Scientist: The target is a helix-turn-helix transcriptional regulator from Erysipelothrix, or possibly one domain of it. The binder is an antibody Fv, numbered sequentially along each chain.

Target: MELKPLLSVVSDYVNDEIDRNNYTQRQFAKISGISQSTLVKIVSHDEKAGINSRSIDTLLKNTNTSLTELFEKYGEYK

Starting binder: VH: QVQLQQSDAELVKPGASVKISCKASGYDITYYFVHWAKQKPEQGLEWIGYIRAYRGLIKYNEKFKGKATLTADKSSSTAYMQLNSLTSEDSAVYFCKRSNVTHWGQGTTLTVSS VL: DIQMTQSPASLSVSVGETVTITCRASENIKSPLAWYQQKQGKSPQLLVYAYKFLADGVPSRFSGSGSGTQYSLKINSLQSEDFGSYYCQHNHDDSWTFGGGTRLEIK

In silico complex, binder last:
Amino acid sequence: MELKPLLSVVSDYVNDEIDRNNYTQRQFAKISGISQSTLVKIVSHDEKAGINSRSIDTLLKNTNTSLTELFEKYGEYK
Amino acid sequence: QVQLQQSDAELVKPGASVKISCKASGYDITYYFVHWAKQKPEQGLEWIGYIRAYRGLIKYNEKFKGKATLTADKSSSTAYMQLNSLTSEDSAVYFCKRSNVTHWGQGTTLTVSS
Amino acid sequence: DIQMTQSPASLSVSVGETVTITCRASENIKSPLAWYQQKQGKSPQLLVYAYKFLADGVPSRFSGSGSGTQYSLKINSLQSEDFGSYYCQHNHDDSWTFGGGTRLEIK
């Protein structure tokens, strides 16, 4: 079993949260506490984008989840 | 601006079926969650279900299984809700709502009268 | 299923007063809660998303708060245009649950 890269896992989570909750990107930026420019990098699956760990920590905290939960749901290739 | 245009009010007899539409302009509504809600006169909102046809996702509130059928048509960018075996309890205003926007459709009034 | 109990069901108040409307969930909720305003004969309008953020164009006299099982909408210095019905809404696994509503009437 091979796990996806962290940024791919986070990207899948973020795209899913935006879609299922009817958010705009601007609204989700407010919810997650990350900048719109960082959010664009995440949702685009840009593996080369420089996303720092503080942004990921902020996102997880503000959306009440953990890397454990994200990898359980999004960690396997599909 | 994104707008959702619902079909006109309907007056129907008990036992009939009706199909209410929710049309998007300028984009393909099948890519989004489209939720439907019911509101009887002077009463609250009740969730019926959603459809996201692009991903083949449909979900119904248990109360509306067998009563409502949700579909969508890509070519016309229209979501539909069919209501079967109508009774006076189905008389209400019905709303559609798309994901990623803040506004709802304008509502479609259904009156079921003998 | 998560149930949302909204209170009060109706409230008669004067312009300039401050009101609080509450929604109580049957269990702790992790998913966002929204507040809607609905004028008679109109579709619902979003006021608050993710329990505490104001939608664009909503006056700052509205505020949302809450945690766990209890969430509130506060309206400071009521204006005449604020009368109507209010609903909380929760999204759990893409299933929506509405509170029973609060009718806010002029005294």

Where is the site?

Colleague: It covers helical target residues between Y13 and I31, plus T63 and E69, with N22, Y23 and N64 in loops. None of these binders has been made or assayed; structures and outcomes alike are computed.

Scientist: What does heavy-chain S99G/N100L/T102G, in CDR-H3, do to affinity?

Colleague: The starting design has no reliable pose to read contacts from. The mutations raise predicted affinity greatly and become the baseline. Heavy-chain L100 rests against target N21, with a hydrogen bond between their backbones, and both glycines graze target N21 and N22. Smaller neighbours may let the loop approach, but no single mutation can take credit.

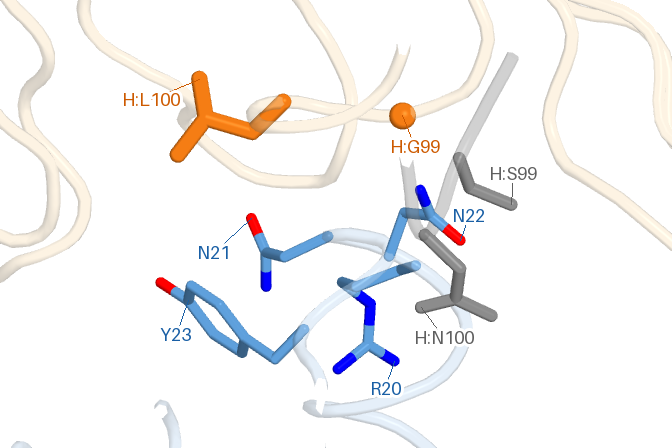
Heavy-chain N100L and S99G near target R20 to Y23, with the old binder laid onto the new pose, old side chains gray, new ones orange and target residues blue. Only one of the repeated predictions is pictured each time, with dashes for its possible hydrogen bonds; only those that persist from model to model count as bonds in the text.

Scientist: Light-chain Y49, in the framework, lies against target Y23, Q27 and I31. Does Y49Q do anything to binding at all?

Colleague: Yes, it sharply weakens predicted binding, and no dependable pose remains. Glutamine probably cannot replace a broad ring on this largely nonpolar patch. The tyrosine stays.

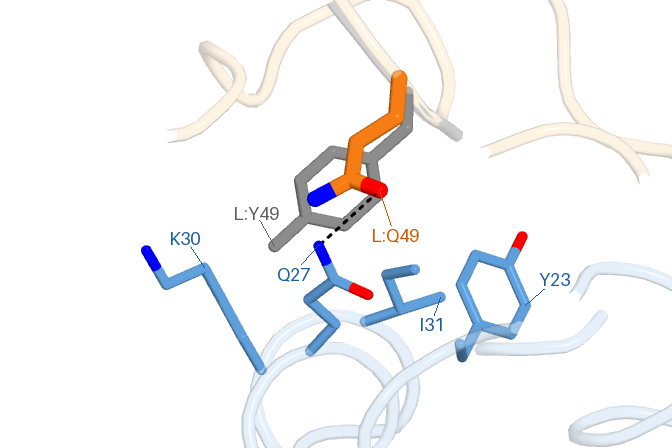
Light-chain Y49Q beside target Y23, Q27, K30 and I31.

Scientist: Light-chain P32 only brushes target N21 and Y23. Can you tell me whether light-chain P32G/Y49S, which also replaces that tyrosine, damages the interface?

Colleague: Yes, binding is expected to suffer badly, so neither is kept. The placement becomes uncertain. Losing the ring could suffice, though glycine may also loosen CDR-L1.

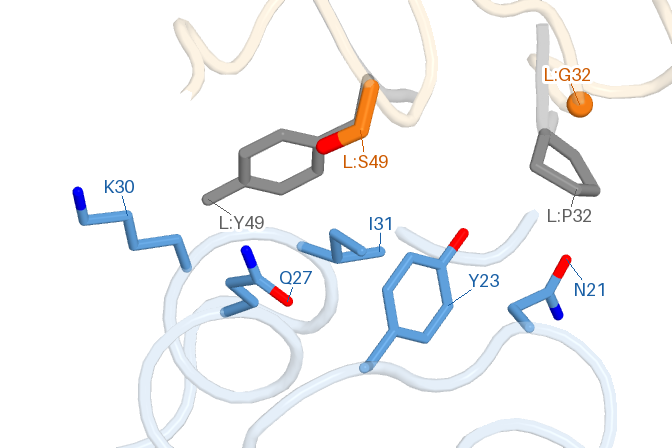
Light-chain P32G/Y49S, laid onto the earlier pose, near target N21, Y23, Q27 and I31.

Scientist: Heavy-chain V101 shares a backbone hydrogen bond with target N21 and touches N22 and Y23. Pick the word for V101I's binding: stronger or weaker?

Colleague: Stronger in the prediction, making this the baseline. Isoleucine keeps the bond and the Y23 contact, though not the packing against N22. Its extra carbon may fit the ring better, but the contacts don't settle that.

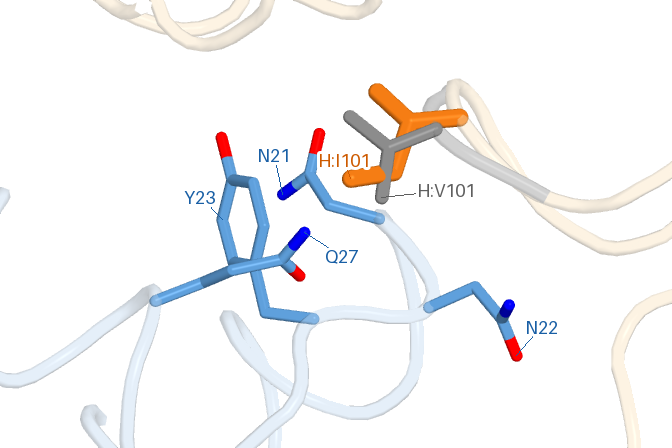
Heavy-chain V101I beside target N21, N22, Y23 and Q27.

Scientist: The next step changes that isoleucine, heavy-chain G99, which skims target R20 to N22, and heavy-chain F33, which leans on target D19 and R20. Is binding diminished in F33Q/G99Y/I101F?

Colleague: Yes, modelled binding is greatly diminished, with no credible pose, and the baseline stands. New rings may crowd the target's loop while glutamine gives up aromatic packing, but the effects can't be separated.

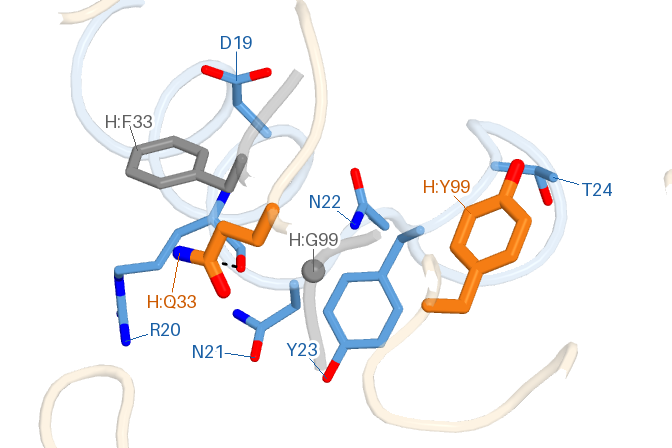
Heavy-chain F33Q and G99Y near target D19 to T24.

Scientist: Light-chain D94 forms a salt bridge with target R20. What does light-chain Y49D/D94S with heavy-chain F33W do to affinity?

Colleague: It lowers predicted affinity steeply, and all are dropped. There is no trustworthy pose to inspect. Plausibly, aspartate suits the target's Y23 and I31 patch poorly, though the other mutations may contribute.

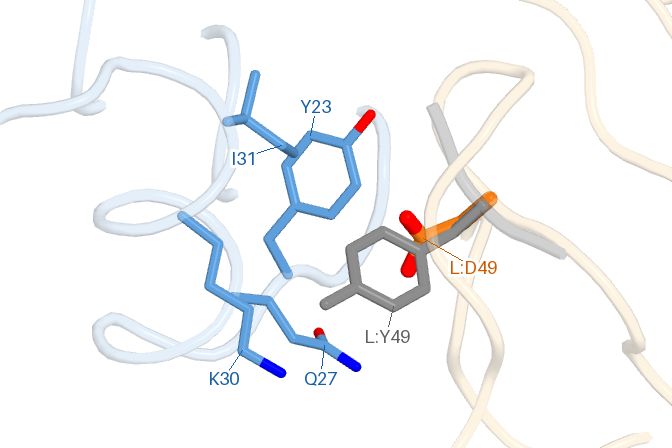
Light-chain Y49D, laid onto the earlier pose, near target Y23, Q27, K30 and I31.

Scientist: Heavy-chain R98 lies against target N22 and hydrogen-bonds to it. Does R98M affect binding at all?

Colleague: Yes, it weakens computed binding greatly, so the baseline is unchanged. Methionine cannot replace that bond and scarcely reaches N22. Heavy-chain F33 and R52 also lose their packing against target D19, and heavy-chain L100 its backbone bond to target N21. In this setting, arginine seems to steady the surrounding interface.

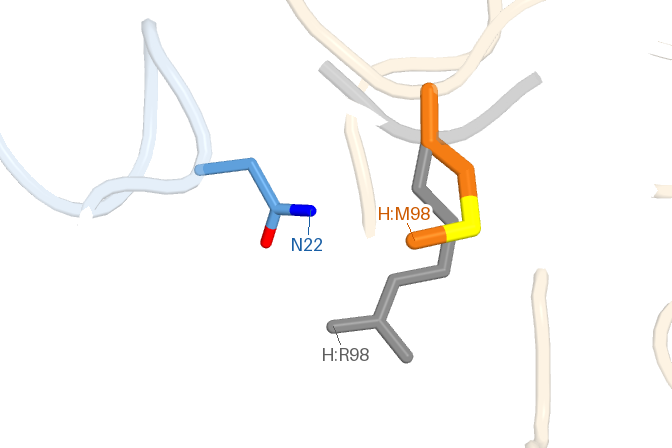
Heavy-chain R98M beside target N22.

Scientist: Light-chain F53 covers target K30 and I31, and light-chain N91 hydrogen-bonds to target N21 and, through its backbone, R20. Does light-chain F53Q/N91D with heavy-chain G99E damage the interface?

Colleague: Yes, predicted binding suffers heavily, and none is retained. No clear pose emerges. Acids beside the target's loop may be costly to bury, and losing the phenylalanine may add to that.

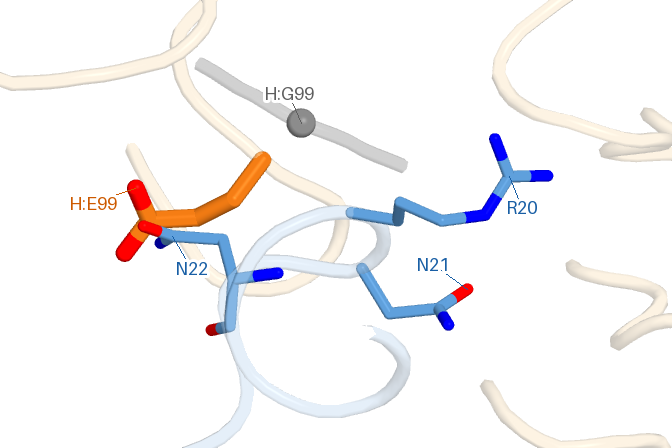
Heavy-chain G99E, laid onto the earlier pose, near target R20, N21 and N22.

Scientist: Heavy-chain L100 now bonds backbone to backbone with target R20 and N21, and nestles against N21. Is L100D stronger or weaker?

Colleague: Much weaker, as modelled, so leucine stays. Aspartate still touches N21 but loses the backbone bond to it, and heavy-chain F33 and R52 stop packing against target D19. A polar side chain may seat this loop less well than a nonpolar one.

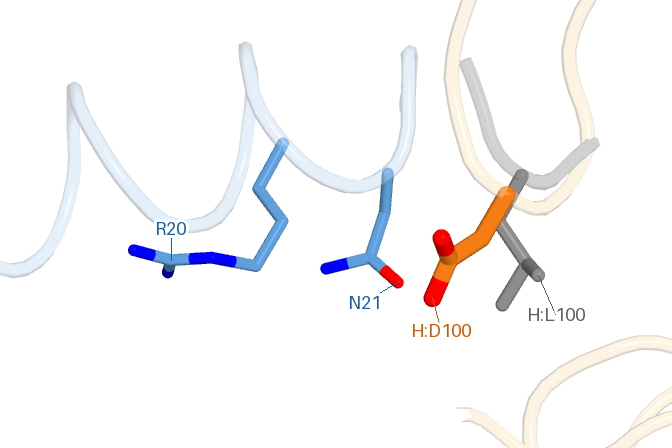
Heavy-chain L100D beside target R20 and N21.

Scientist: Heavy-chain R98 still bonds to target N22, and light-chain P32 grazes target N21 and Y23. Is binding diminished with heavy-chain R98M plus light-chain P32R?

Colleague: No, it is predicted to be enhanced, and both enter the baseline. Light-chain R32 makes a salt bridge with target E17 and hydrogen bonds to target Y13 and the T63 backbone. Heavy-chain M98 only skims target N21 and N22. Light-chain D94 loses its bridge to target R20, and light-chain K30 its bond to the target's N64 backbone. Since R98M alone fares poorly, the new arginine plausibly outweighs these losses, though P32R isn't seen alone.

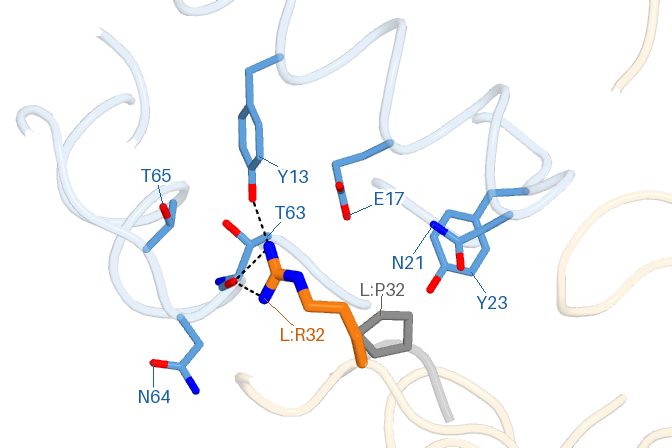
Light-chain P32R among target Y13, E17, N21, Y23 and T63.

Scientist: Light-chain K30 touches target N64 and pairs with E69, while heavy-chain L100 retains its R20 backbone bond and N21 packing. What does heavy-chain L100N with light-chain K30R do to affinity?

Colleague: It lowers expected affinity a great deal, so neither is kept. Light-chain R30 preserves lysine's contacts, heavy-chain N100 hydrogen-bonds to target N21, and light-chain D94 regains its bridge. But target R20 loses its bonds to heavy-chain position 100 and light-chain N91, and its packing with light-chain W96. That looser hold may explain the drop.

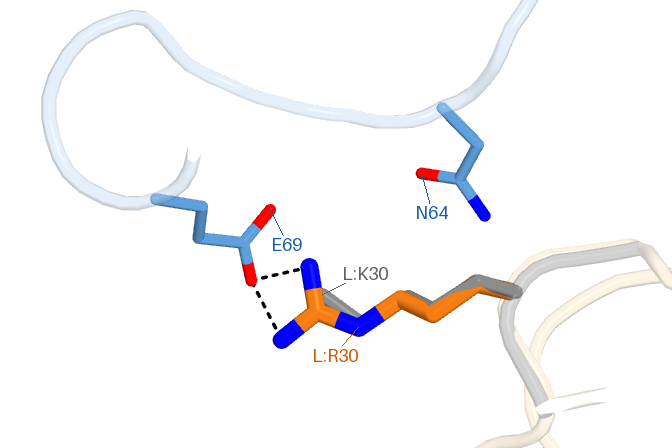
Light-chain K30R beside target N64 and E69.

Scientist: Light-chain S31 hydrogen-bonds to target N64, while light-chain N91 and heavy-chain G99 meet target R20 and N21. Does light-chain S31Y/N91W with heavy-chain G99D do anything to binding?

Colleague: Yes, it severely weakens predicted binding and leaves the pose unresolved. The baseline holds. Large rings replacing small hydrogen-bonding groups, or an acid replacing glycine, could each spoil a close fit.

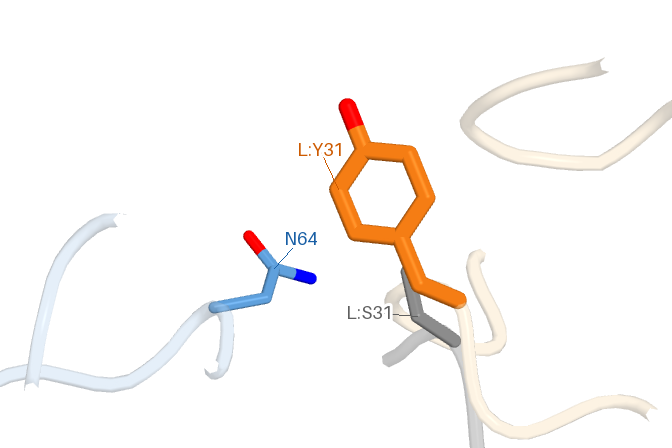
Light-chain S31Y beside target N64.

Scientist: Heavy-chain I101 and light-chain Y49 both press on target Y23, and heavy-chain G102 brushes target N21 and N22. Would heavy-chain I101H/G102Q with light-chain Y49Q damage the interface?

Colleague: Yes, computed binding suffers greatly, with no convincing pose, and the set is discarded. Y49Q is harmful alone, so this step says little about the other mutations.

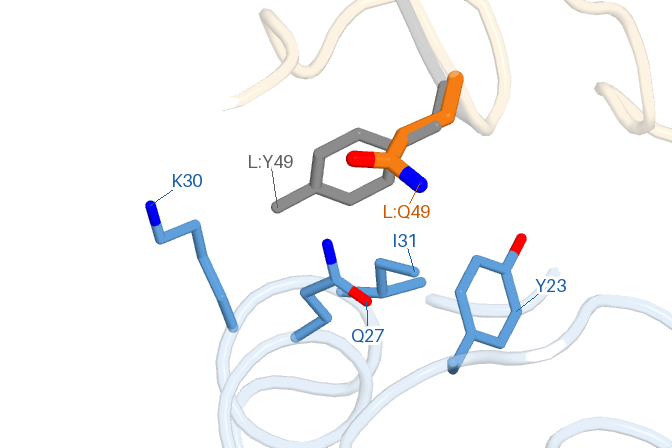
Light-chain Y49Q, laid onto the earlier pose, near target Y23, Q27, K30 and I31.

Scientist: Light-chain K30 contacts target N64 and E69. Is K30I stronger or weaker?

Colleague: Far weaker by prediction, so lysine remains. Isoleucine still touches N64 but cannot form the salt bridge, and light-chain R32 loses its bonds to target Y13 and T63. The charge pair may help position CDR-L1.

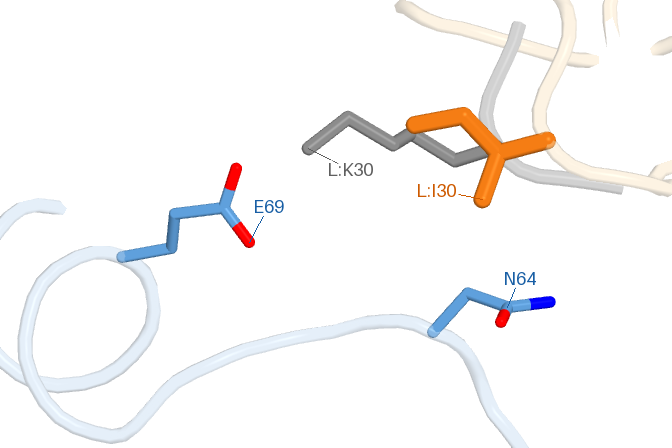
Light-chain K30I beside target N64 and E69.

Scientist: Light-chain R32 engages target Y13, E17 and T63. Is binding diminished in R32Y?

Colleague: Yes, predicted binding is greatly diminished, and arginine stays. Tyrosine manages only a hydrogen bond to E17. Elsewhere, heavy-chain R52 loses packing against target D19, and target R20 loses its heavy-chain L100 bond and light-chain W96 packing. Arginine's charge and multiple hydrogen-bond donors probably suit this spot better.

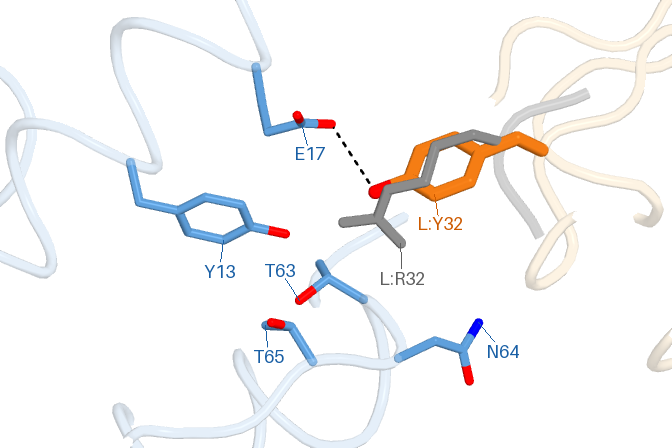
Light-chain R32Y among target Y13, E17, T63 and N64.

Scientist: Which design is best overall?

Colleague: The one with heavy-chain R98M/S99G/N100L/V101I/T102G and light-chain P32R. Its pose is confidently modelled, and its predicted binding is far better than the start's.

Final binder: VH: QVQLQQSDAELVKPGASVKISCKASGYDITYYFVHWAKQKPEQGLEWIGYIRAYRGLIKYNEKFKGKATLTADKSSSTAYMQLNSLTSEDSAVYFCKMGLIGHWGQGTTLTVSS VL: DIQMTQSPASLSVSVGETVTITCRASENIKSRLAWYQQKQGKSPQLLVYAYKFLADGVPSRFSGSGSGTQYSLKINSLQSEDFGSYYCQHNHDDSWTFGGGTRLEIK

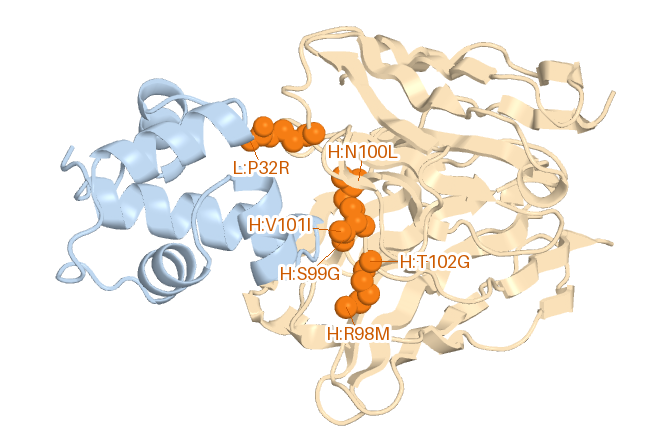
The final complex, with the target pale blue, the binder pale orange and side chains that differ from the start as orange spheres.

Scientist: What does this target want from a binder?

Colleague: The predictions favor nonpolar heavy-chain L100 and I101, flanked by glycines, with their backbones bonded to target R20 and N21. Heavy-chain F33 and R52 meet target D19 with a ring and a positive charge, while aromatic light-chain W96 and small, polar N91 hold target R20. Aromatic light-chain Y49 and F53 cover the patch around target I31. Positive light-chain K30 and R32 pair with target E69 and E17, and small light-chain S31 bonds to target N64.

They disfavor removing the light-chain Y49 ring, neutralizing either of those CDR-L1 charges, putting an acid at heavy-chain 100, or making heavy-chain R98M alone. Bulk or charge at heavy-chain 99 and light-chain 91 also looks risky, though that evidence comes only from combined mutations.